# Nanobody design review: a Paenibacillus phosphotransferase

The target is a phosphotransferase enzyme family protein from an unclassified Paenibacillus, possibly just one domain of it.

Target sequence: MSDVLSYGRTVGEISFALQQFESDSVDVAYPAIAFHDFYNLHSLSNQTKINEFLVCPPFEIDAEQIAVLQGYYECGFNRAPELNVLPKQMVHHDILVFNLLIDPQSREMSGVLDFDFAARDIRIWELSICLNHLLQHEDQTLTKVELFLDEYRKNMRLTRAEIDWIPYTMQLYYVSLLSIYIGQHLAGRNIASYFQLMLKQLMIRKEWMERNQHEFVEMLYSKCL

Starting nanobody, numbered sequentially along the chain: QVQLQESGGGLVQAGGSLRLSCAASGTTFNILITGWYRQAPGKERELVASINIIGDTKYADSVKGRFTISRDNAKNTVYLQMNSLKPEDTAVYYCAVEVFFPGPRPREETYWGQGTQVTVSS

In silico complex, binder last:
């Protein structure tokens, strides 16, 4: 429980600091990405290569899960212009436990490492990524989300439009990762287990949203508007 | 930090059965693979059985048909059911987990338990 509070506070503080850094640094050219721009996340995994992979996978993948994934590619591609107009800032894109420094005395997170994927993007990517990490265990309760958000909200507020998109960007996160993994496969890396695990996480998150989206969005409105 | 607690070892007669347990605790966001390894005196540690997050299993040839690995995700616990035990199964059995850190650059780290003795008398 204290780890969830510390994680929420750290993510909120990092997000706020990255927002302030951008506004203070008028002469710095930032890299920019759209993490939902699946066909441009890896130089080897363009639309043609991704479509070929999904039609004839190089390892065994559940056909129903492939069909669901293909639906996310189509819908996400068609809706990308709606996402592109949301508020932007510098985004870390990879705030995981192993990227965080923990003070051994307090057991609190005291810093973050590995800014290799930091870029200007729609800012809800940070929250969406971190909420997925929070929910990747079997104990996928809204109580954990509530505790996270109680600390996150101390530094960050979101627009209603942003909140309305978070359930979808949480699902699209896995599509973005799978696009990158396809590119890594084309570069010769063995990604079969990673692909299967993240595709399973997409299915779990889809089902979780079917059960929880209304209450989850109301919680976001209550805590983060 | 991940911590692993093995249990269920002991002394058993040939032909008997034991069930080993490996309970994981600490920050364990994504255990990718849990495996059982064994090391007999004077021999190298060898993989006995493993199970990954989607339920795929692997077994050493010497234990196929006799040992079964299974998982209880609610308890973060993996079991090794060992049937038809032979004296050559005598070893210290170690639980190991490979923790997957998802992201654009996926990473893995391996954590080991302290081991539990299994002794099979003839």
């Amino acid at each position: 429980m204290s780890d969830v509070l510390s994680y929420g506070r750290t993510v909120g503080e990092i997000s706020f600091a990255l927002q302030q850094f951008e506004s203070d640094s008028v002469d710095v050219a930032y890299p920019a990405i759209a993490f939902h721009d699946f066909y441009n996340l890896h130089s080897l995994s363009n639309q043609t290569k991704i479509n070929e992979f999904l039609v004839c996978p190089p390892f065994e993948i559940d056909a129903e899960q492939i069909a669901v994934l293909q639906g996310y590619y189509e819908c996400g591609f068609n809706r990308a212009p709606e996402l592109n107009v949301l508020p932007k800032q510098m985004v870390h894109h990879d705030i995981l436990v192993f990227n965080l420094l923990i003070d051994p005395q307090s057991r609190e997170m005291s810093g973050v490492l590995d800014f290799d994927f930091a870029a200007r993007d729609i800012r809800i990517w940070e929250l969406s990524i971190c909420l997925n990490h929070l929910l990747q265990h079997e104990d996928q309760t809204l109580t954990k989300v509530e505790l996270f958000l109680d600390e996150y909200r101390k530094n960050m507020r979101l627009t209603r439009a942003e909140i309305d998109w978070i359930p979808y960007t949480m699902q699209l996160y896995y599509v973005s990762l799978l696009s990158i993994y396809i590119g890594q496969h084309l570069a010769g890396r063995n990604i079969a287990s990673y692909f299967q695990l993240m595709l399973k996480q997409l299915m779990i998150r889809k089902e979780w949203m079917e059960r929880n989206q209304h209450e989850f969005v109301e919680m976001l409105y209550s805590k983060c508007l | 930090q991940v911590q692993l607690q093995e249990s269920g070892g002991g002394l058993v007669q040939a032909g008997g059965s034991l069930r080993l347990s490996c309970a994981a605790s600490g920050t364990t966001f994504n255990i990718l693979i849990t495996g059982w390894y064994r090391q007999a005196p004077g021999k190298e540690r060898e993989l006995v059985a493993s199970i990954n997050i989607i339920g795929d299993t692997k077994y050493a040839d010497s234990v196929k048909g006799r040992f079964t690995i299974s998982r209880d995700n609610a308890k973060n616990t993996v079991y090794l059911q060992m049937n038809s035990l032979k004296p050559e199964d005598t070893a210290v059995y170690y639980c190991a987990v490979e923790v997957f850190f998802p992201g654009p650059r996926p990473r893995e780290e391996t954590y080991w338990g302290q081991g539990t003795q299994v002794t099979v008398s003839s």

All structures and binding outcomes here are computed predictions, and none comes from an experiment.

## The CDR3 charges and CDR1

The first mutant, R105→K + R107→V in the binder's CDR3, leaves predicted binding about the same. Lysine keeps the salt bridge to target D116 but loses arginine's contact with F117. Valine gives up the target's F98, the hydrogen bond to N99 and the salt bridge to D114, so these polar links appear dispensable. The starting design remains the current lead.

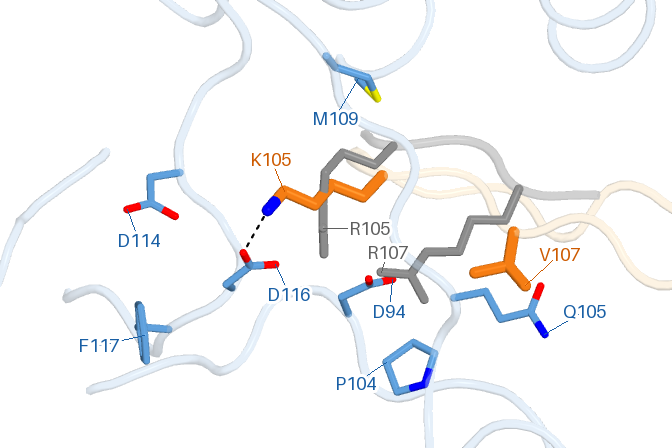
R105→K + R107→V near target D114, D116 and F117, with old side chains in gray, new ones in orange and target residues in blue. These views use one predicted model apiece and draw its polar contacts as dashes; a bond that most other predictions lack is treated as absent in the text.

N30→R in CDR1 also makes no real difference to the score. Asparagine only grazes target Q136 and arginine only grazes H137, so the longer, charged side chain finds no firm partner.

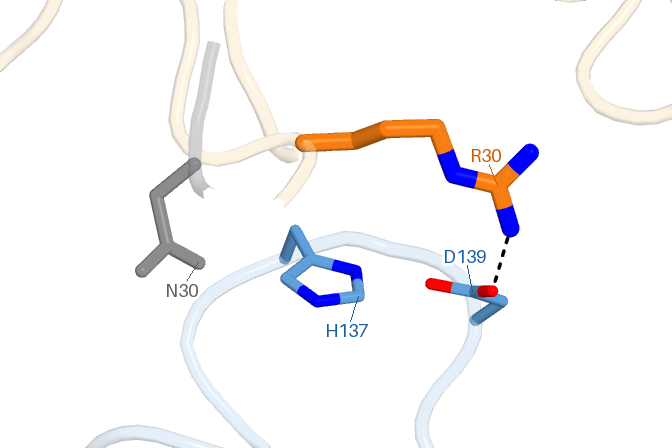
N30→R near target H137 and D139, with the old binder laid onto the new pose.

F29→S + R105→D, spanning CDR1 and CDR3, is predicted to boost binding. Serine replaces a ring lying against target H137 with a hydrogen bond to the backbone of Q136. Aspartate still touches target F117, but its reversed charge pairs with R189 instead of D116. Binder F101 also gains contact with target L96. Either swap could be responsible, and both enter the current lead.

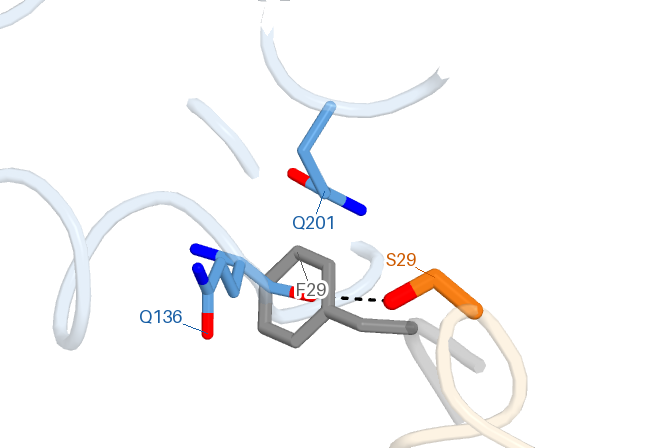
F29→S beside target Q136 and Q201, with the old binder laid onto the new pose.

With P106→T in CDR3, the modelled interaction holds steady. Proline rests against target Y181, R189 and Y194, while threonine keeps Y194 and hydrogen-bonds to R189. Binder D105 loses its salt bridge and sits near the like-charged target D114, but binder N30 gains a hydrogen bond to target Q201. The changes may cancel out, and proline stays.

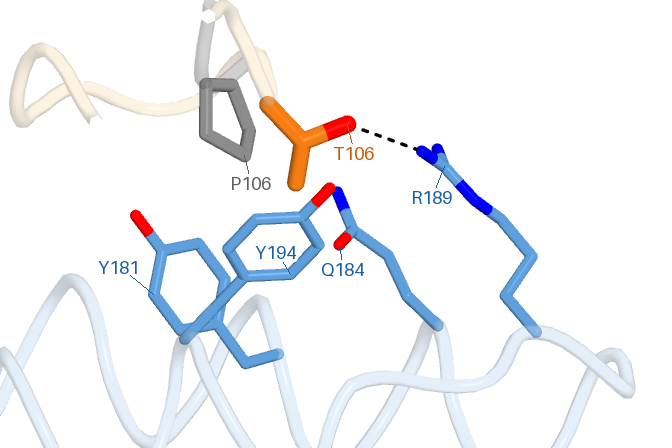
P106→T among target Y181, R189 and Y194.

## CDR2 and the neighbouring loops

I53→F in CDR2 yields a better predicted binder. Isoleucine touches target S193 and L197, and phenylalanine keeps both while reaching Q196. The broader ring probably covers more of this helix surface, and F53 joins the current lead.

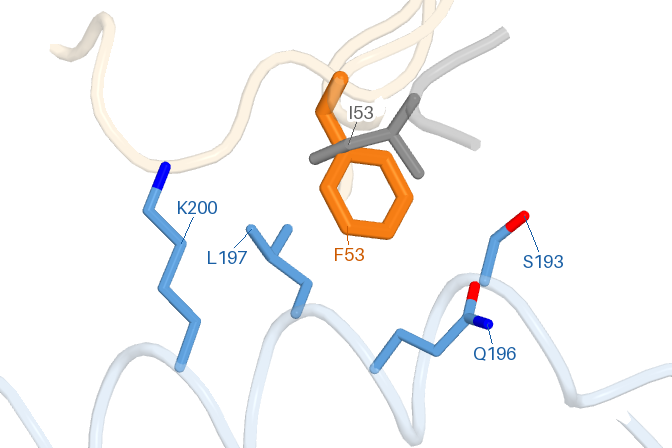
I53→F beside target S193, Q196 and L197.

G103→P + R107→W in CDR3 is predicted to diminish binding sharply. In the current lead, the glycine backbone hydrogen-bonds to target Y181, and the arginine meets F98 and D114. The mutant has no reliable binding geometry, so its contacts cannot be read. Proline may deny the loop a shape that glycine allows, though the bulky tryptophan could also contribute. Neither is kept.

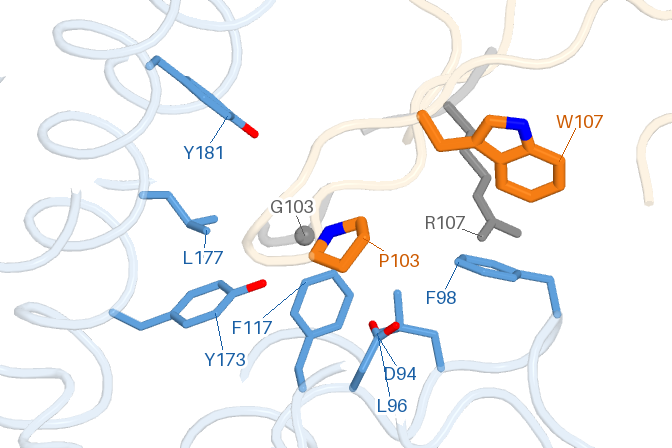
G103→P + R107→W near target F98, L177 and Y181.

S29→T in CDR1 is about level with the current lead by the score. Serine's hydrogen bond to the backbone of target Q136 gives way to threonine nestling against Q136 and H137. That bond appears replaceable, but the exchange brings no advantage.

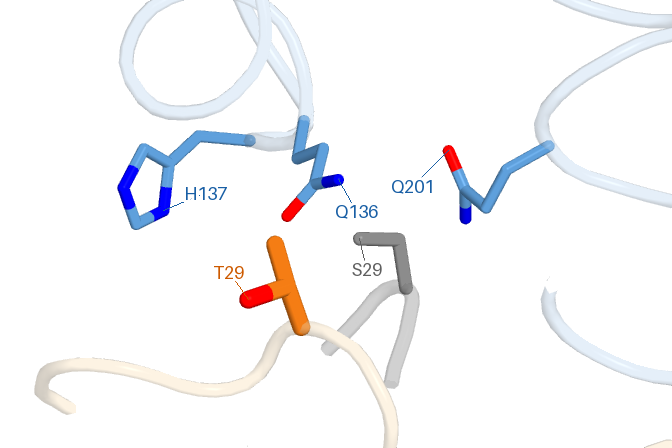
S29→T beside target Q136 and H137.

The modelled interaction gets much weaker with G26→S + F100→P, in CDR1 and CDR3. Glycine merely brushes target H137, whereas phenylalanine sits among Y181, Y194, L197 and M198. The mutant cannot be placed with confidence. Losing that hydrophobic cover while constraining the backbone is a likely cause, although the two swaps are not separated.

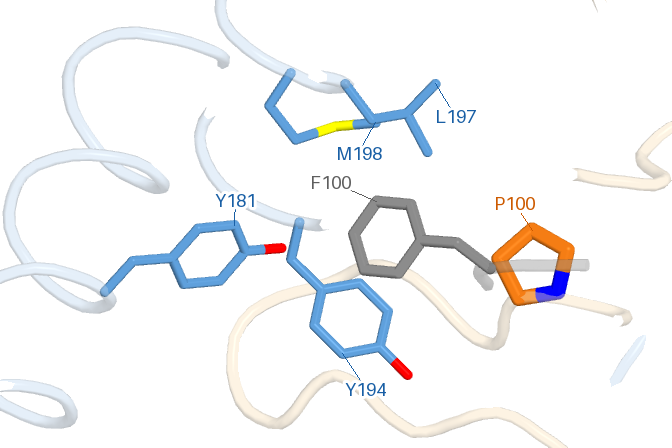
F100→P near target Y181, Y194, L197 and M198.

P104→S + P106→S in CDR3 makes a far poorer predicted binder. The original P104 lies against target F117 and P106 against Y181, R189 and Y194, with backbone hydrogen bonds to Q184 and R189 respectively. No dependable pose emerges for the serines. Since threonine is tolerated at 106, the cause may be the swap at 104 or the flexibility of losing both rings.

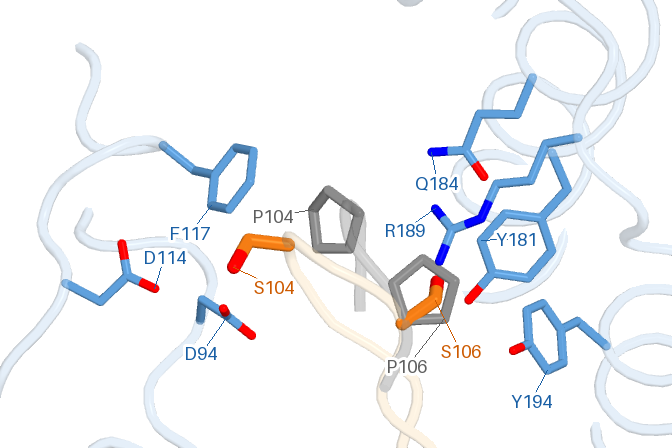
P104→S + P106→S near target F117, Q184, R189 and Y194, with the mutant laid onto the earlier design's pose.

## The Y194 helix and the Q136 edge

F100→I in CDR3 leaves the modelled interaction essentially unchanged. Isoleucine retains target Y194 and L197 but not Y181 or M198. Elsewhere, the backbone of binder S29 gains a hydrogen bond to target Q201, and binder F53 loses target S193. An aromatic ring seems unnecessary at 100, though the current lead stays as it is.

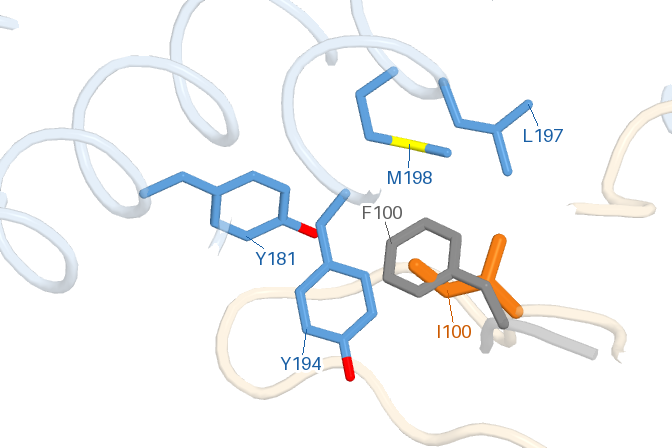
F100→I among target Y181, Y194, L197 and M198.

Predicted binding hardly moves with T27→V + S29→R in CDR1. Both threonine and valine only skim target H137. Arginine exchanges serine's hydrogen bond to the Q136 backbone for one to the H137 backbone, and lies along Q136 and Q140. This edge of the target seems to accept quite different polar side chains.

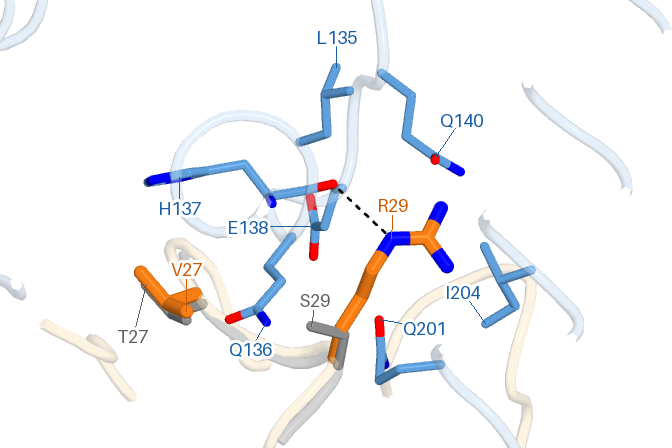
T27→V + S29→R near target Q136, H137 and Q140.

T28→S + G103→L, in CDR1 and CDR3, is far inferior by the score. Threonine has only slight contact with target E138, while glycine makes the backbone hydrogen bond to Y181. The mutant's placement is unresolved. Both mutants that replace G103 fare badly, suggesting a need for glycine's small size or backbone freedom, but each carries a second swap.

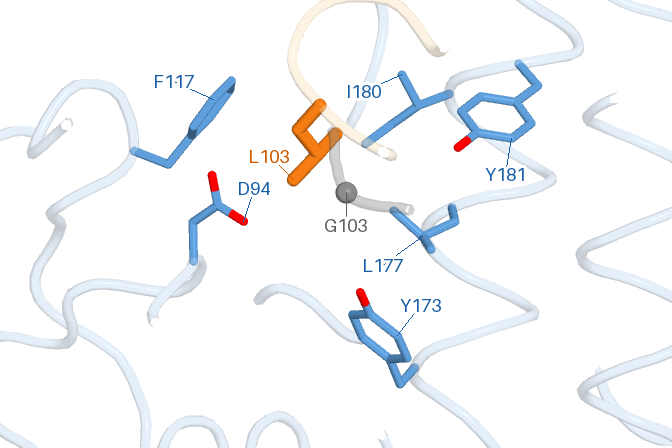
G103→L near target L177, I180 and Y181.

L32→S in CDR1 is predicted to diminish binding. Leucine leans on target S193 and L197, whereas serine scarcely reaches L197. Binder E108 also loses its hydrogen bond to target Y194. A small polar side chain probably leaves this greasy patch poorly covered, so leucine stays.

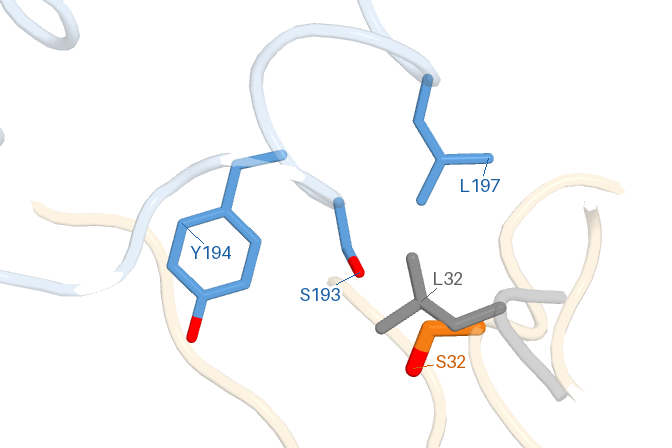
L32→S beside target S193, Y194 and L197.

F100→W in CDR3 greatly weakens the modelled interaction. Phenylalanine fits among target Y181, Y194, L197 and M198, but tryptophan yields no trustworthy complex. The larger double ring may be more than this space can hold.

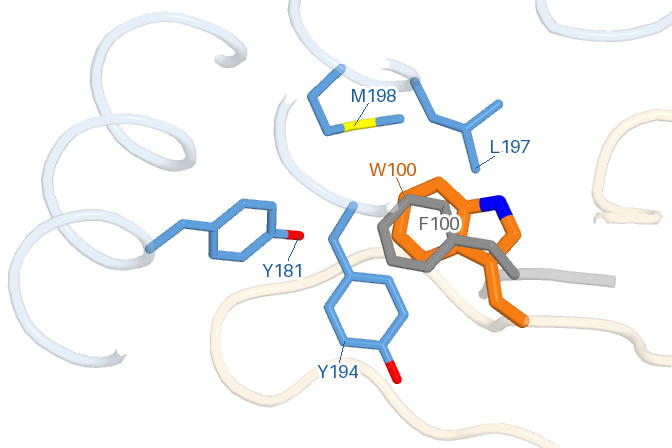
F100→W near target Y181, Y194, L197 and M198.

## CDR3 and CDR1 around F117, M198 and Q201

P104→W + R107→V in CDR3 is neither a better nor a poorer predicted binder. Tryptophan preserves proline's F117 contact and backbone hydrogen bond to Q184, and extends to target I33, F35 and I180. Valine loses target F98 and D114, and binder D105 slips off target F117. There appears to be room at 104, but gains and losses may offset each other. Neither swap is carried forward.

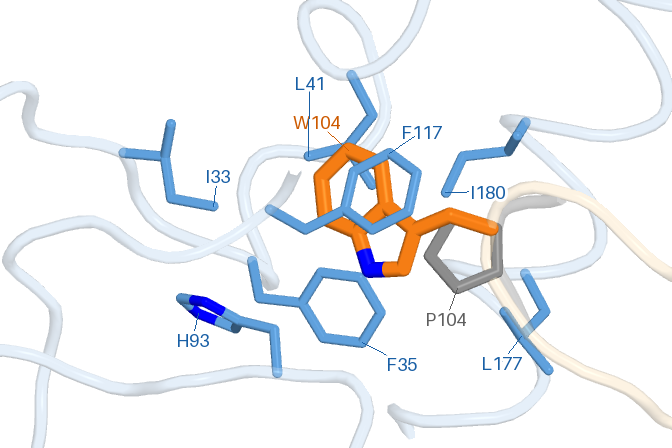
P104→W among target I33, F35, F117 and I180.

F100→L in CDR3 is predicted to boost binding substantially. Leucine gives up phenylalanine's contact with target Y181 but keeps Y194, L197 and M198, the last of which isoleucine misses. The backbone of binder S29 gains a hydrogen bond to target Q201, as it also does with isoleucine. Leucine's shape may fit the helix more comfortably, though the contacts alone do not explain so large a gain. L100 enters the current lead.

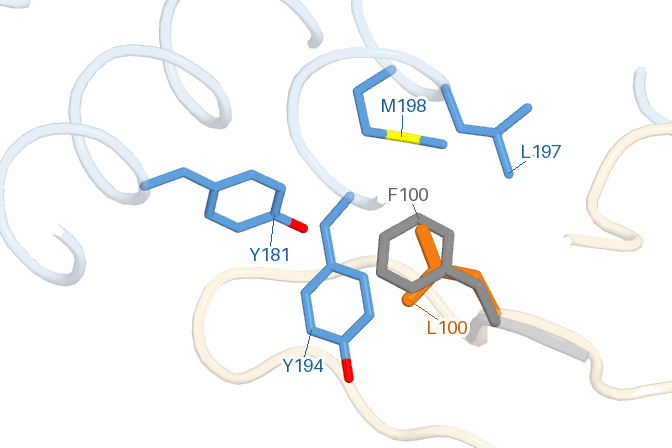
F100→L among target Y181, Y194, L197 and M198.

N30→Y in CDR1 leaves the score about where it is. Asparagine by now hydrogen-bonds to target Q136 and Q201, while tyrosine instead lies against both and against M198. The backbone bond from binder S29 to target Q201 disappears. Added surface contact seems only to compensate for the lost hydrogen bonds, and asparagine stays.

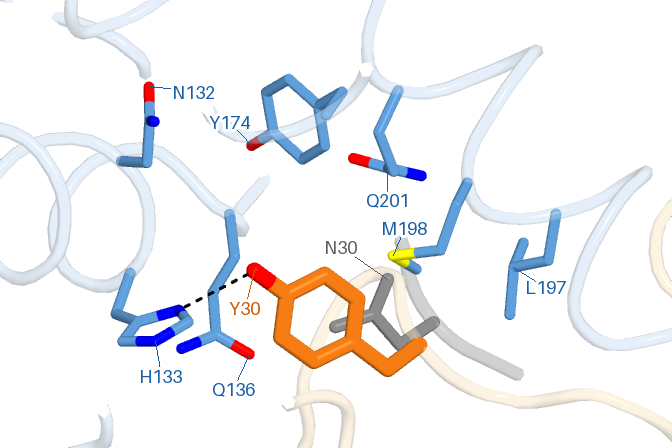
N30→Y among target Q136, M198 and Q201.

## What this target wants from a binder

The best design carries F29→S + I53→F + F100→L + R105→D. It is a far better predicted binder than the starting nanobody, and its interface is modelled with confidence.

Final sequence: QVQLQESGGGLVQAGGSLRLSCAASGTTSNILITGWYRQAPGKERELVASINFIGDTKYADSVKGRFTISRDNAKNTVYLQMNSLKPEDTAVYYCAVEVLFPGPDPREETYWGQGTQVTVSS

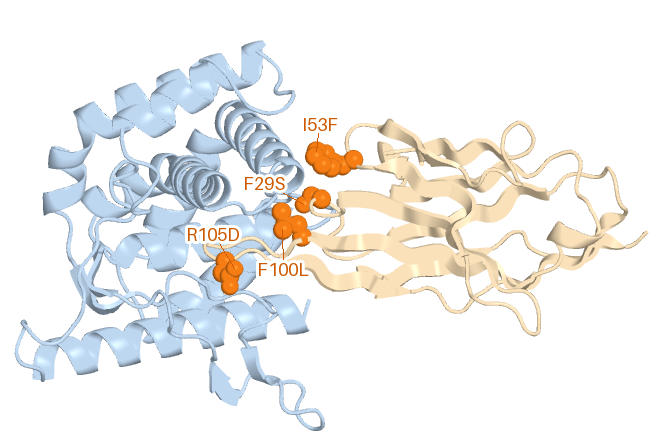
The final complex, with the target in pale blue, the binder in pale orange and the side chains that differ from the start as orange spheres.

The predictions favor well-fitted hydrophobic cover of the target helix bearing Y194, L197 and M198. The binder supplies it with leucine at 32, phenylalanine at 53 and leucine at 100, each supported by a single swap. Shape matters at 100, where leucine outperforms both phenylalanine and isoleucine.

They also favor keeping the CDR3 loop's shape, with binder G103, P104 and P106 making backbone hydrogen bonds to target Y181, Q184 and R189. Binder F101 rests against target V97 and F98, and binder E108 hydrogen-bonds to target Y194, though neither is tested by a swap. Serine at 29 and aspartate at 105 are favored as a pair, facing target Q136 and R189. Binder positions 29 and 30 tolerate varied side chains, and the salt bridge from 107 appears optional.

The clearest swaps to avoid in these predictions are tryptophan at 100 and serine at 32. Proline at 100, replacing G103 and turning both P104 and P106 into serine also look risky, although that evidence comes only from double mutants.